Side-chain changes in a minibinder against a Bacillales ferredoxin-domain protein

A glutamate near the end of a helix marks the binding site on the target, a (2Fe-2S) ferredoxin domain-containing protein from Bacillales. A leucine, a tyrosine and a polar loop follow it, and another target helix lines the site with leucines and an arginine. The binder is a helical protein of 66 residues. All structures and effects on binding are computed, and none has been tested by experiment.

Target sequence: MDKHKAVPKVLTEEERQKKRALSKRLMSSMKQHVLVCNGGCCTIRGDSEAVLQSFKEAVELYDTENSIRVTATQCLSRCGDACSVVVYPEGAWYKHLKPEDIAAFVQEHLLKQNLKESHLSYLYEQGQFVSREAT

Starting binder sequence: GEFERRLTEENYHEMMREIAREYHNSPEFRQIVREAKYLSIYQGVSSEEMKRRGVAKAKEFLRRQQ

Modelled complex:
């Protein structure tokens, strides 16, 4: 190390190894990535902040194997579907999820890897997104 | 009670989810869950050790609920 003391924020090799190990564990355990629209229309029409908080709480309590990652996004261009929630790798785009739906959604659908058909808007199938709405 | 008697390392994940459905509003229970996840994620404790410690903590909590 240079005697000038001019290098703040240099990670030690131990710190880099810990960060790599952490990243590896997080990525290895993840089976589903949940994207919650937090854009303007979903915030207003879909109460997206409360939906996001409900996801964080449900995942904390019920996702004991750390298999679900939840990320807030900007607008997903599905404003009529507020609150819009997307799950990968399934490519499942959900509509109209409310805060009170989330605990059951996590337990009965995400952790069991089942689709919630009643709220499914689109599903990625064989190279394209296909509408799963009734009608 | 029943949860305490049923909880084992073998059924840890299923049982902790069942217990959480009843005690989700308990700050103490939420902390127990957070600590178990911390051991697993950030400290890299083996699944076996996490379950052993997690069962012990959860049973202690459940005994106080009687």
């Amino acid at each position: 190390m240079d005697k000038h003391k001019a290098v703040p924020k240099v990670l030690t090799e131990e710190e880099r190894q810990k960060k790599r190990a952490l990243s590896k564990r997080l990525m290895s355990s993840m089976k589903q990535h949940v994207l919650v629209c937090n854009g303007g229309c979903c915030t207003i029409r879909g109460d997206s902040e409360a939906v996001l908080q409900s996801f964080k709480e449900a995942v904390e309590l019920y996702d004991t194997e750390n298999s679900i990652r939840v990320t807030a996004t900007q607008c997903l261009s599905r404003c009529g579907d507020a609150c819009s929630v997307v799950v990968y790798p399934e490519g499942a785009w959900y509509k109209h999820l409310k805060p009170e739906d989330i605990a059951a959604f996590v337990q009965e659908h995400l952790l069991k890897q089942n689709l919630k058909e009643s709220h499914l808007s689109y599903l990625y199938e064989q190279g394209q997104f296909v509408s799963r709405e009734a009608t | 009670g029943e949860f305490e008697r049923r909880l084992t390392e073998e059924n840890y994940h299923e049982m902790m989810r069942e217990i959480a459905r009843e005690y989700h509003n308990s700050p103490e229970f939420r902390q127990i869950v957070r600590e178990a996840k911390y051991l697993s994620i950030y400290q890299g404790v083996s699944s076996e050790e996490m379950k052993r410690r997690g069962v012990a903590k959860a049973k202690e909590f459940l005994r106080r609920q009687q």

At the start, binder helix 2 lies against target L61, Y62, T64, E65 and Q107, while helix 3 runs from target E60 and L61 toward N66, L22, R25 and L26. Each mutant is made from the best design so far, called the reference, and is compared with it. All changes are in the binder.

(1) Y42V replaces a helix 3 tyrosine that rests against target L22. Predicted binding is improved, and the mutant becomes the reference. V42 gives up the L22 contact and hydrogen bonds to target R25 through its backbone. Binder V33 now meets target E60, while binder K37 loses its bond to the backbone of target V59. The smaller side chain may let this end of the helix settle closer to R25.

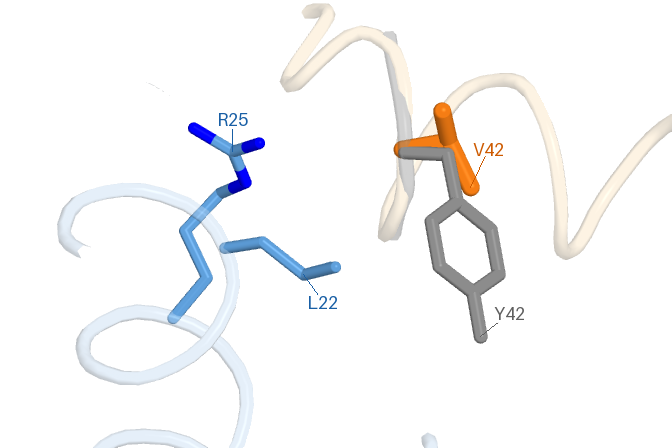
Y42V beside target L22 and R25, with the old side chain gray, the new one orange and target residues blue. Dashes in these pictures mark polar contacts in a single prediction; the description keeps to bonds found in a majority of the models.

(2) R30E reverses the charge of a helix 3 arginine that forms a salt bridge with target E60 and lies against L61. The result is a predicted loss. E30 hardly reaches either residue. Binder R17, H24 and V33 also lose contacts, although K37 gains some. Repulsion between the new carboxylate and target E60 is a likely cause.

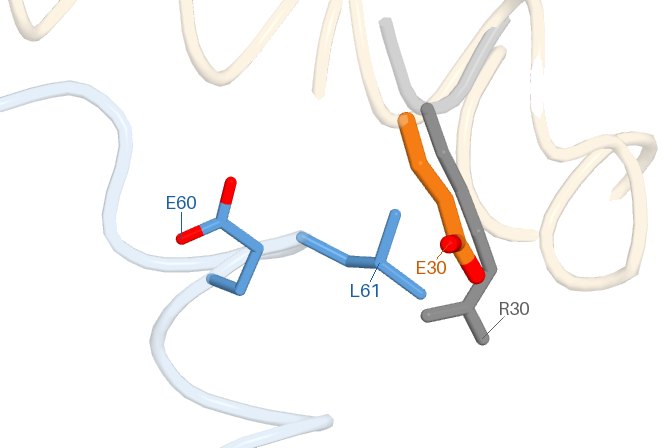
R30E with target E60 and L61.

(3) H13S+Q43N alters a helix 2 histidine that hydrogen bonds to target T64 and contacts T64 and E65, along with a glutamine that only grazes target R25. The mutant is inferior by the score. S13 hydrogen bonds to both T64 and E65 but lacks the ring's packing, and N43 stays marginal. Binder R17 and F29 pick up contacts. The lost packing may outweigh these additions, though neither change is tested alone.

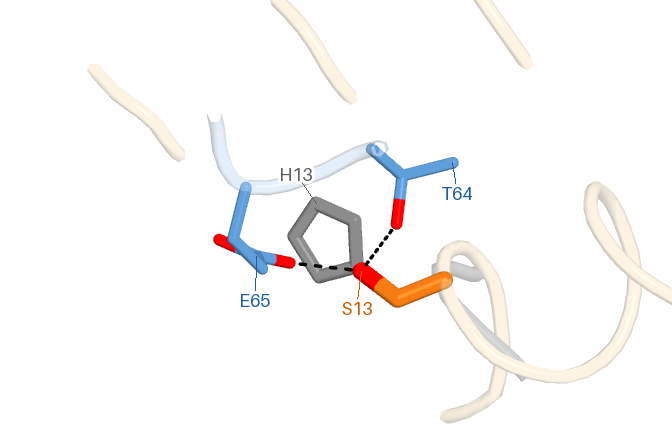
H13S with target T64 and E65.

(4) V33R+I41M changes two helix 3 residues: V33 touches target E60, and I41 sits against target L22, L26 and N66 with its backbone bonded to R25. The modelled interface improves, and both changes are carried forward. R33 hydrogen bonds to the backbone of target E60 and L61 and lies along E60, L61 and T64. M41 keeps the backbone bond and trades L22 for packing against R25. At target L61, binder F29 takes over from R30. Arginine plausibly suits the exposed carbonyls at the end of the target helix, but the gain belongs to the pair.

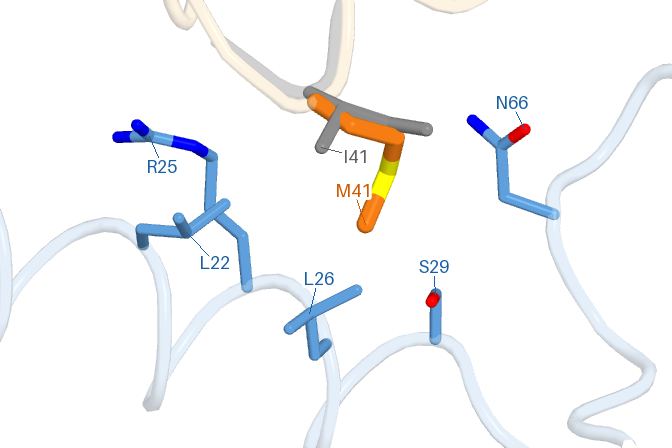
I41M among target L22, R25, L26, S29 and N66.

(5) R33F puts an aromatic ring in place of the arginine that bonds to the backbone of target E60 and L61. A large predicted loss follows, and the model can no longer place the binder reliably. A phenylalanine side chain cannot donate hydrogen bonds, which suggests that bulk alone is insufficient here.

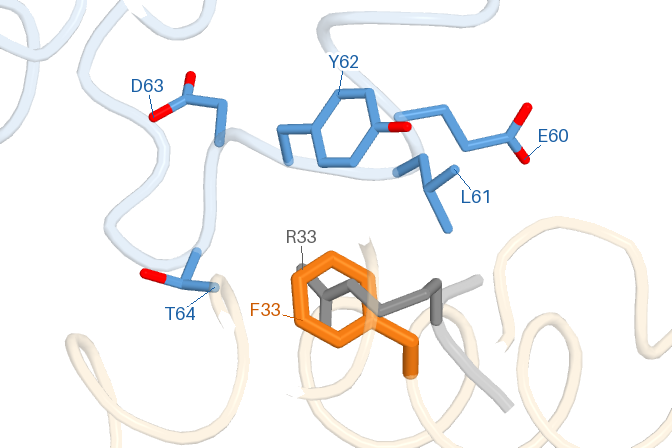
R33F with target E60, L61, Y62, D63 and T64.

(6) R34M replaces a helix 3 arginine that both leans on target E60 and forms a salt bridge with it. By the model, this mutant is less likely to bind. M34 still lies against E60 but has no charge to pair with it, so the salt bridge appears to be what arginine adds.

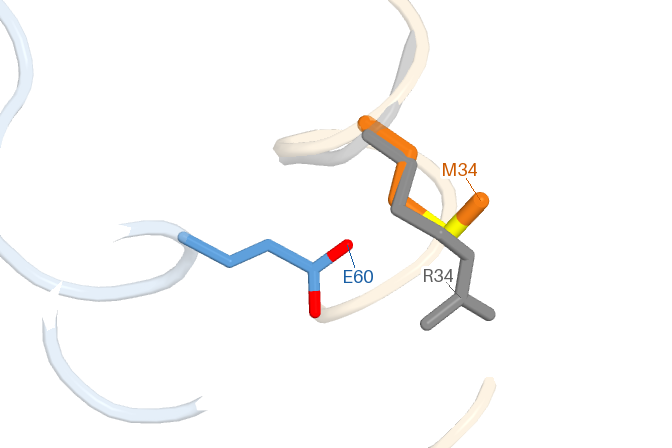
R34M next to target E60.

(7) A20P changes the small helix 2 residue tucked against target L61 and Y62. Predicted binding is sharply reduced, with no dependable bound arrangement. Proline lacks the amide hydrogen needed within a helix and probably distorts helix 2 where it approaches this hydrophobic patch.

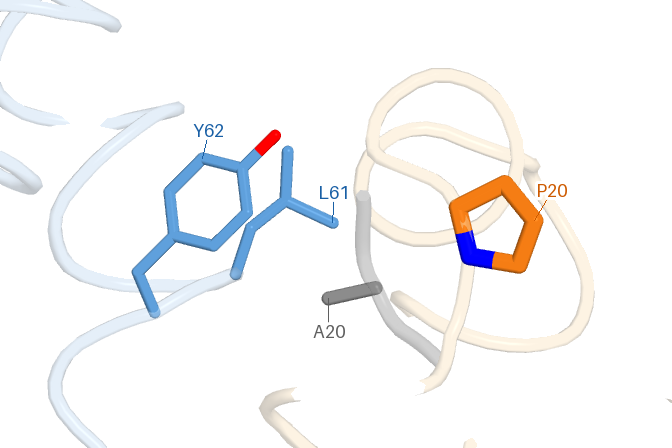
A20P laid onto the pose of the reference, with target L61 and Y62.

(8) R34A+G44N removes the arginine paired with target E60 and replaces a loop glycine that just brushes target R25. The mutant is far inferior by the score, and its position on the target is uncertain. Alanine cannot make the salt bridge and offers less packing than methionine, while asparagine may strain the turn after helix 3. The two effects cannot be separated.

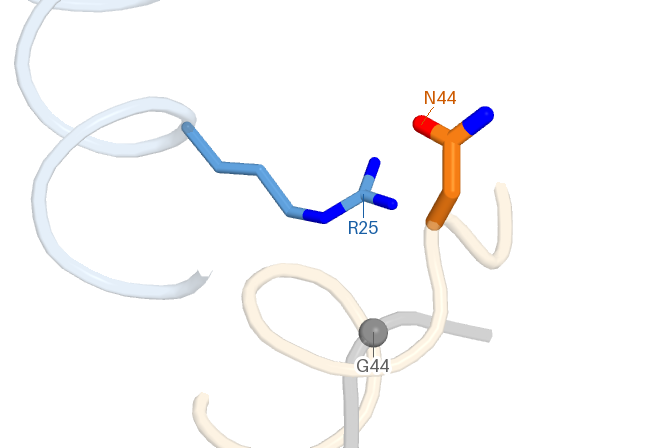
G44N near target R25.

(9) R17L+R33Y replaces R17 of helix 2, which contacts target Y62 and hydrogen bonds to T64, and R33, which bonds to the target backbone at E60 and L61. The modelled interface deteriorates severely, leaving no trustworthy contacts to inspect. Leucine has no polar group, and tyrosine is unlikely to reproduce the bonding of a guanidinium group. Either change could contribute.

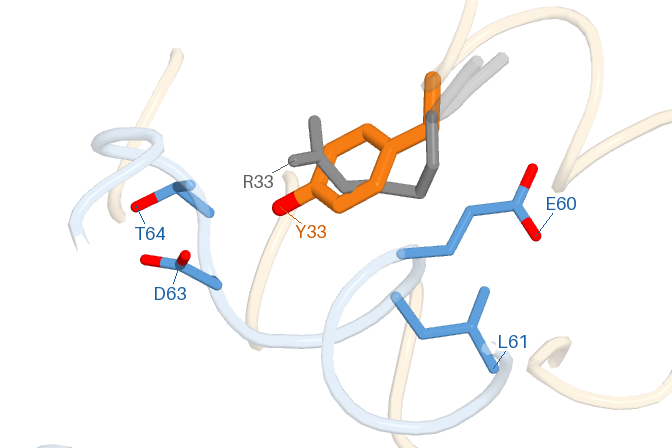
R33Y with target E60, L61, D63 and T64.

(10) R30N shortens an arginine that, in the present reference, makes only glancing contact with target E60 and L61. The predicted loss is large, and no well-defined complex emerges. Such faint contacts do not explain it. The positive charge may act at a distance on this acidic surface, and asparagine, a poor helix former, may also unsettle helix 3.

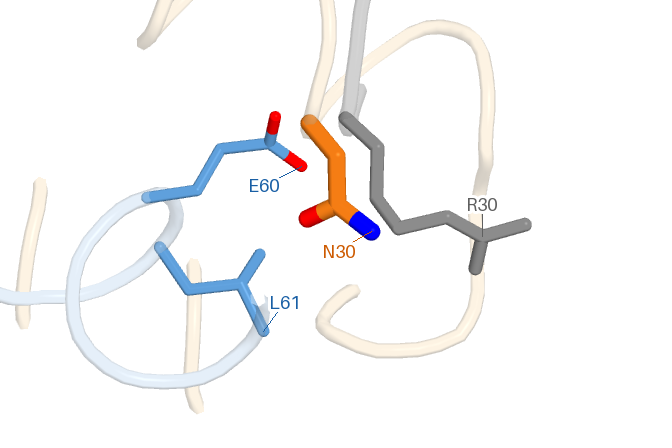
R30N laid onto the pose of the reference, with target E60 and L61.

(11) R21T+V42T changes a helix 2 arginine that touches and hydrogen bonds to target Q107, and the valine whose backbone bonds to target R25. Predicted binding is essentially unchanged, so the reference stays. T21 keeps a bond to Q107, whereas T42 loses the R25 bond and only skims target L22. Binder K37 gains a salt bridge with target D63, while binder R17 and R33 lose contacts. These shifts may roughly cancel.

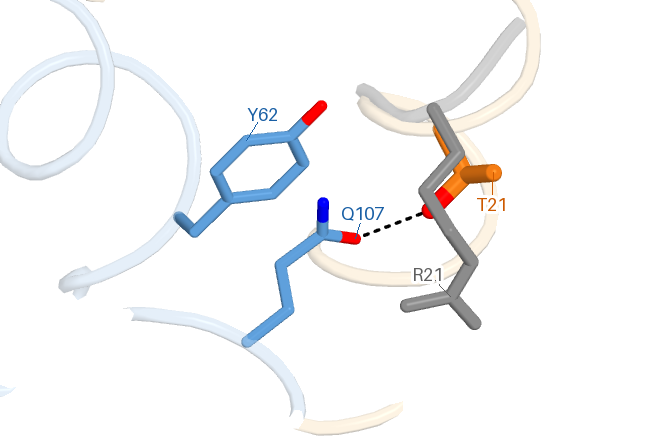
R21T with target Y62 and Q107.

(12) R33Y, now alone, replaces the arginine that lies along target E60, L61 and T64 and bonds to the backbone there. The model rates the mutant much less likely to bind and finds no convincing placement for it. This change is thus sufficient for a large loss without R17L. As with phenylalanine, a rigid ring probably cannot reach the carbonyls as arginine does, even with a hydroxyl attached.

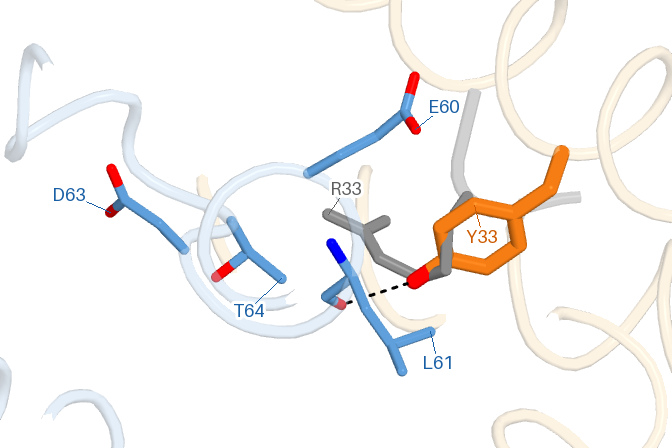
R33Y beside target E60, L61, D63 and T64.

(13) Q43K adds a positive charge at the end of helix 3, where the glutamine scarcely meets target R25. The mutant is about level with the reference by the score and is not adopted. K43 is just as peripheral, suggesting that this side chain contributes little to the interface.

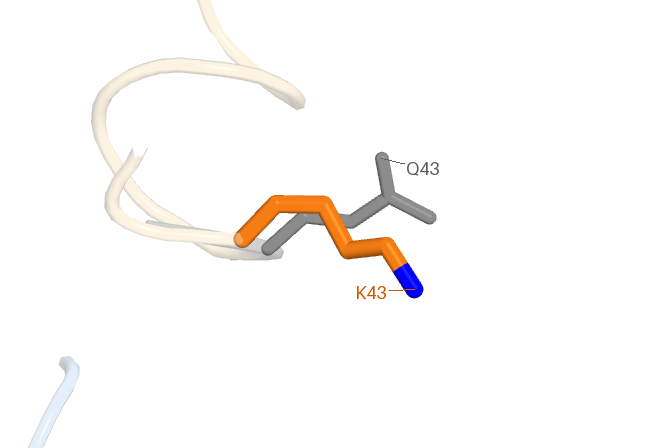
Q43K, with no target residue close enough to be drawn.

(14) R30Q substitutes a neutral amide for the arginine at the fringe of target E60 and L61. Predicted binding is reduced. Q30 stays at the fringe, so the contacts again offer no explanation. Glutamate, asparagine and glutamine all remove the positive charge, which supports an electrostatic role. Glutamine's better fit to a helix may account for a milder loss than with asparagine.

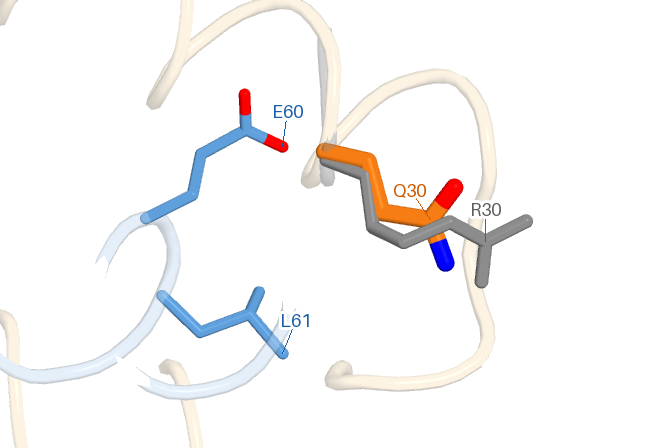
R30Q with target E60 and L61.

(15) S40Q+G54A lengthens a helix 3 serine that hydrogen bonds to target N66 and adds a methyl group to a helix 4 glycine with no persistent target contact. The pair gives a predicted gain and enters the reference. Q40 keeps the N66 bond, and A54 remains off the interface. Binder R33 adds a bond to the backbone of target D63, while binder K37 loses contacts with target E60, D63 and N66. Glutamine may reach N66 more comfortably, or alanine may stabilize helix 4; neither is isolated.

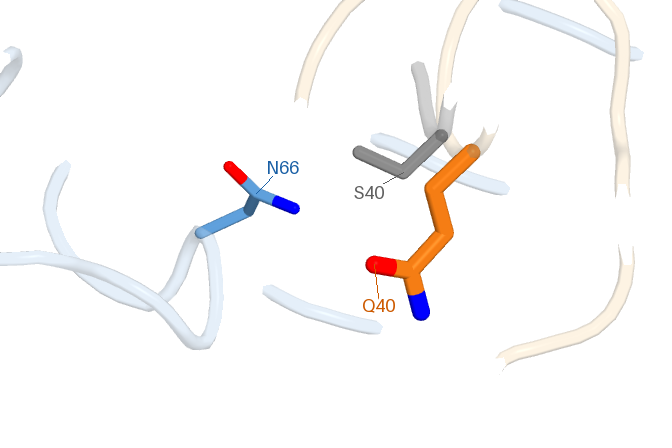
S40Q next to target N66.

(16) M16R introduces a charge at a helix 2 methionine that has only slight contact with target T64. Predicted binding is greatly reduced, and the binder has no reliable position on the target. The old contact is too minor to account for this. Methionine may support the binder's own packing, or the new arginine may crowd and repel nearby basic residues.

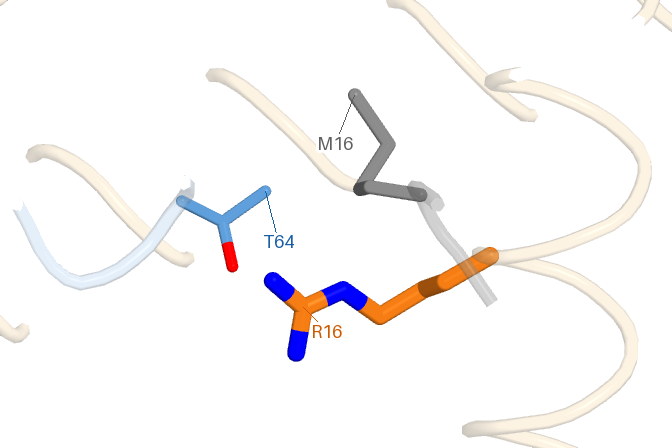
M16R laid onto the pose of the reference, with target T64.

(17) R34Y+M41Q replaces the arginine salt-bridged to target E60 and the methionine that lies against target R25, L26 and N66. The modelled interface deteriorates. Y34 hardly engages E60, and Q41 touches and hydrogen bonds to N66 but leaves R25 and L26. Binder V42 and R33 lose their bonds to target R25 and D63, respectively. Binder K37 regains contacts and R30 pairs with target E57, but these apparently do not offset the lost salt bridge and nonpolar packing. The share of each change is unknown.

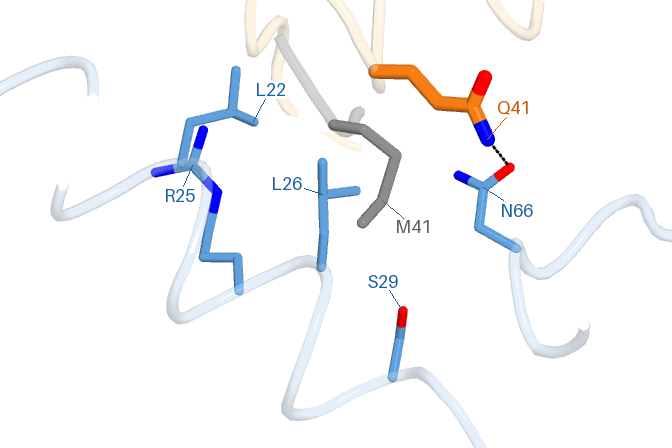
M41Q among target L22, R25, L26, S29 and N66.

The best design is mutant 15, which carries V33R+S40Q+I41M+Y42V+G54A relative to the start. It is far superior to the starting design by the score, and its interface is predicted with confidence.

Final binder sequence: GEFERRLTEENYHEMMREIAREYHNSPEFRQIRREAKYLQMVQGVSSEEMKRRAVAKAKEFLRRQQ

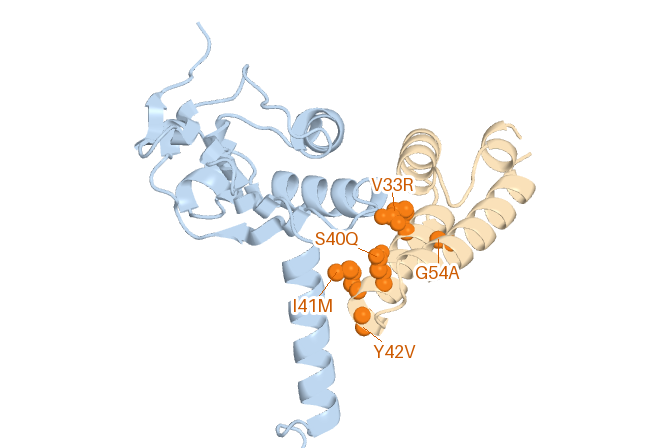
The whole final complex, with the target pale blue, the binder pale orange and side chains that differ from the start as orange spheres.

The predictions favor a binder that brings arginines to the acidic helix end around target E60. Binder R33 donates hydrogen bonds to the backbone of target E60, L61 and D63, and binder R34 pairs with the E60 carboxylate. R30 is preferred to every replacement tried despite its modest contacts. Around target L61 and Y62, the favored arrangement is a small, helix-compatible residue at binder position 20, with packing from R17, R21, H24 and F29. Binder H13 and R17 engage the target loop at T64 and E65.

At the far end of helix 3, the model favors a hydrogen-bonding side chain at position 40 for target N66, a flexible nonpolar one at 41 for target R25 and L26, and valine over tyrosine at 42. The evidence for positions 40 and 41, and for alanine at 54, comes only from paired changes. Threonine at 21 and lysine at 43 appear tolerated. The predictions argue against aromatic rings at 33, loss of positive charge at 30 or 34, proline at 20 and arginine at 16.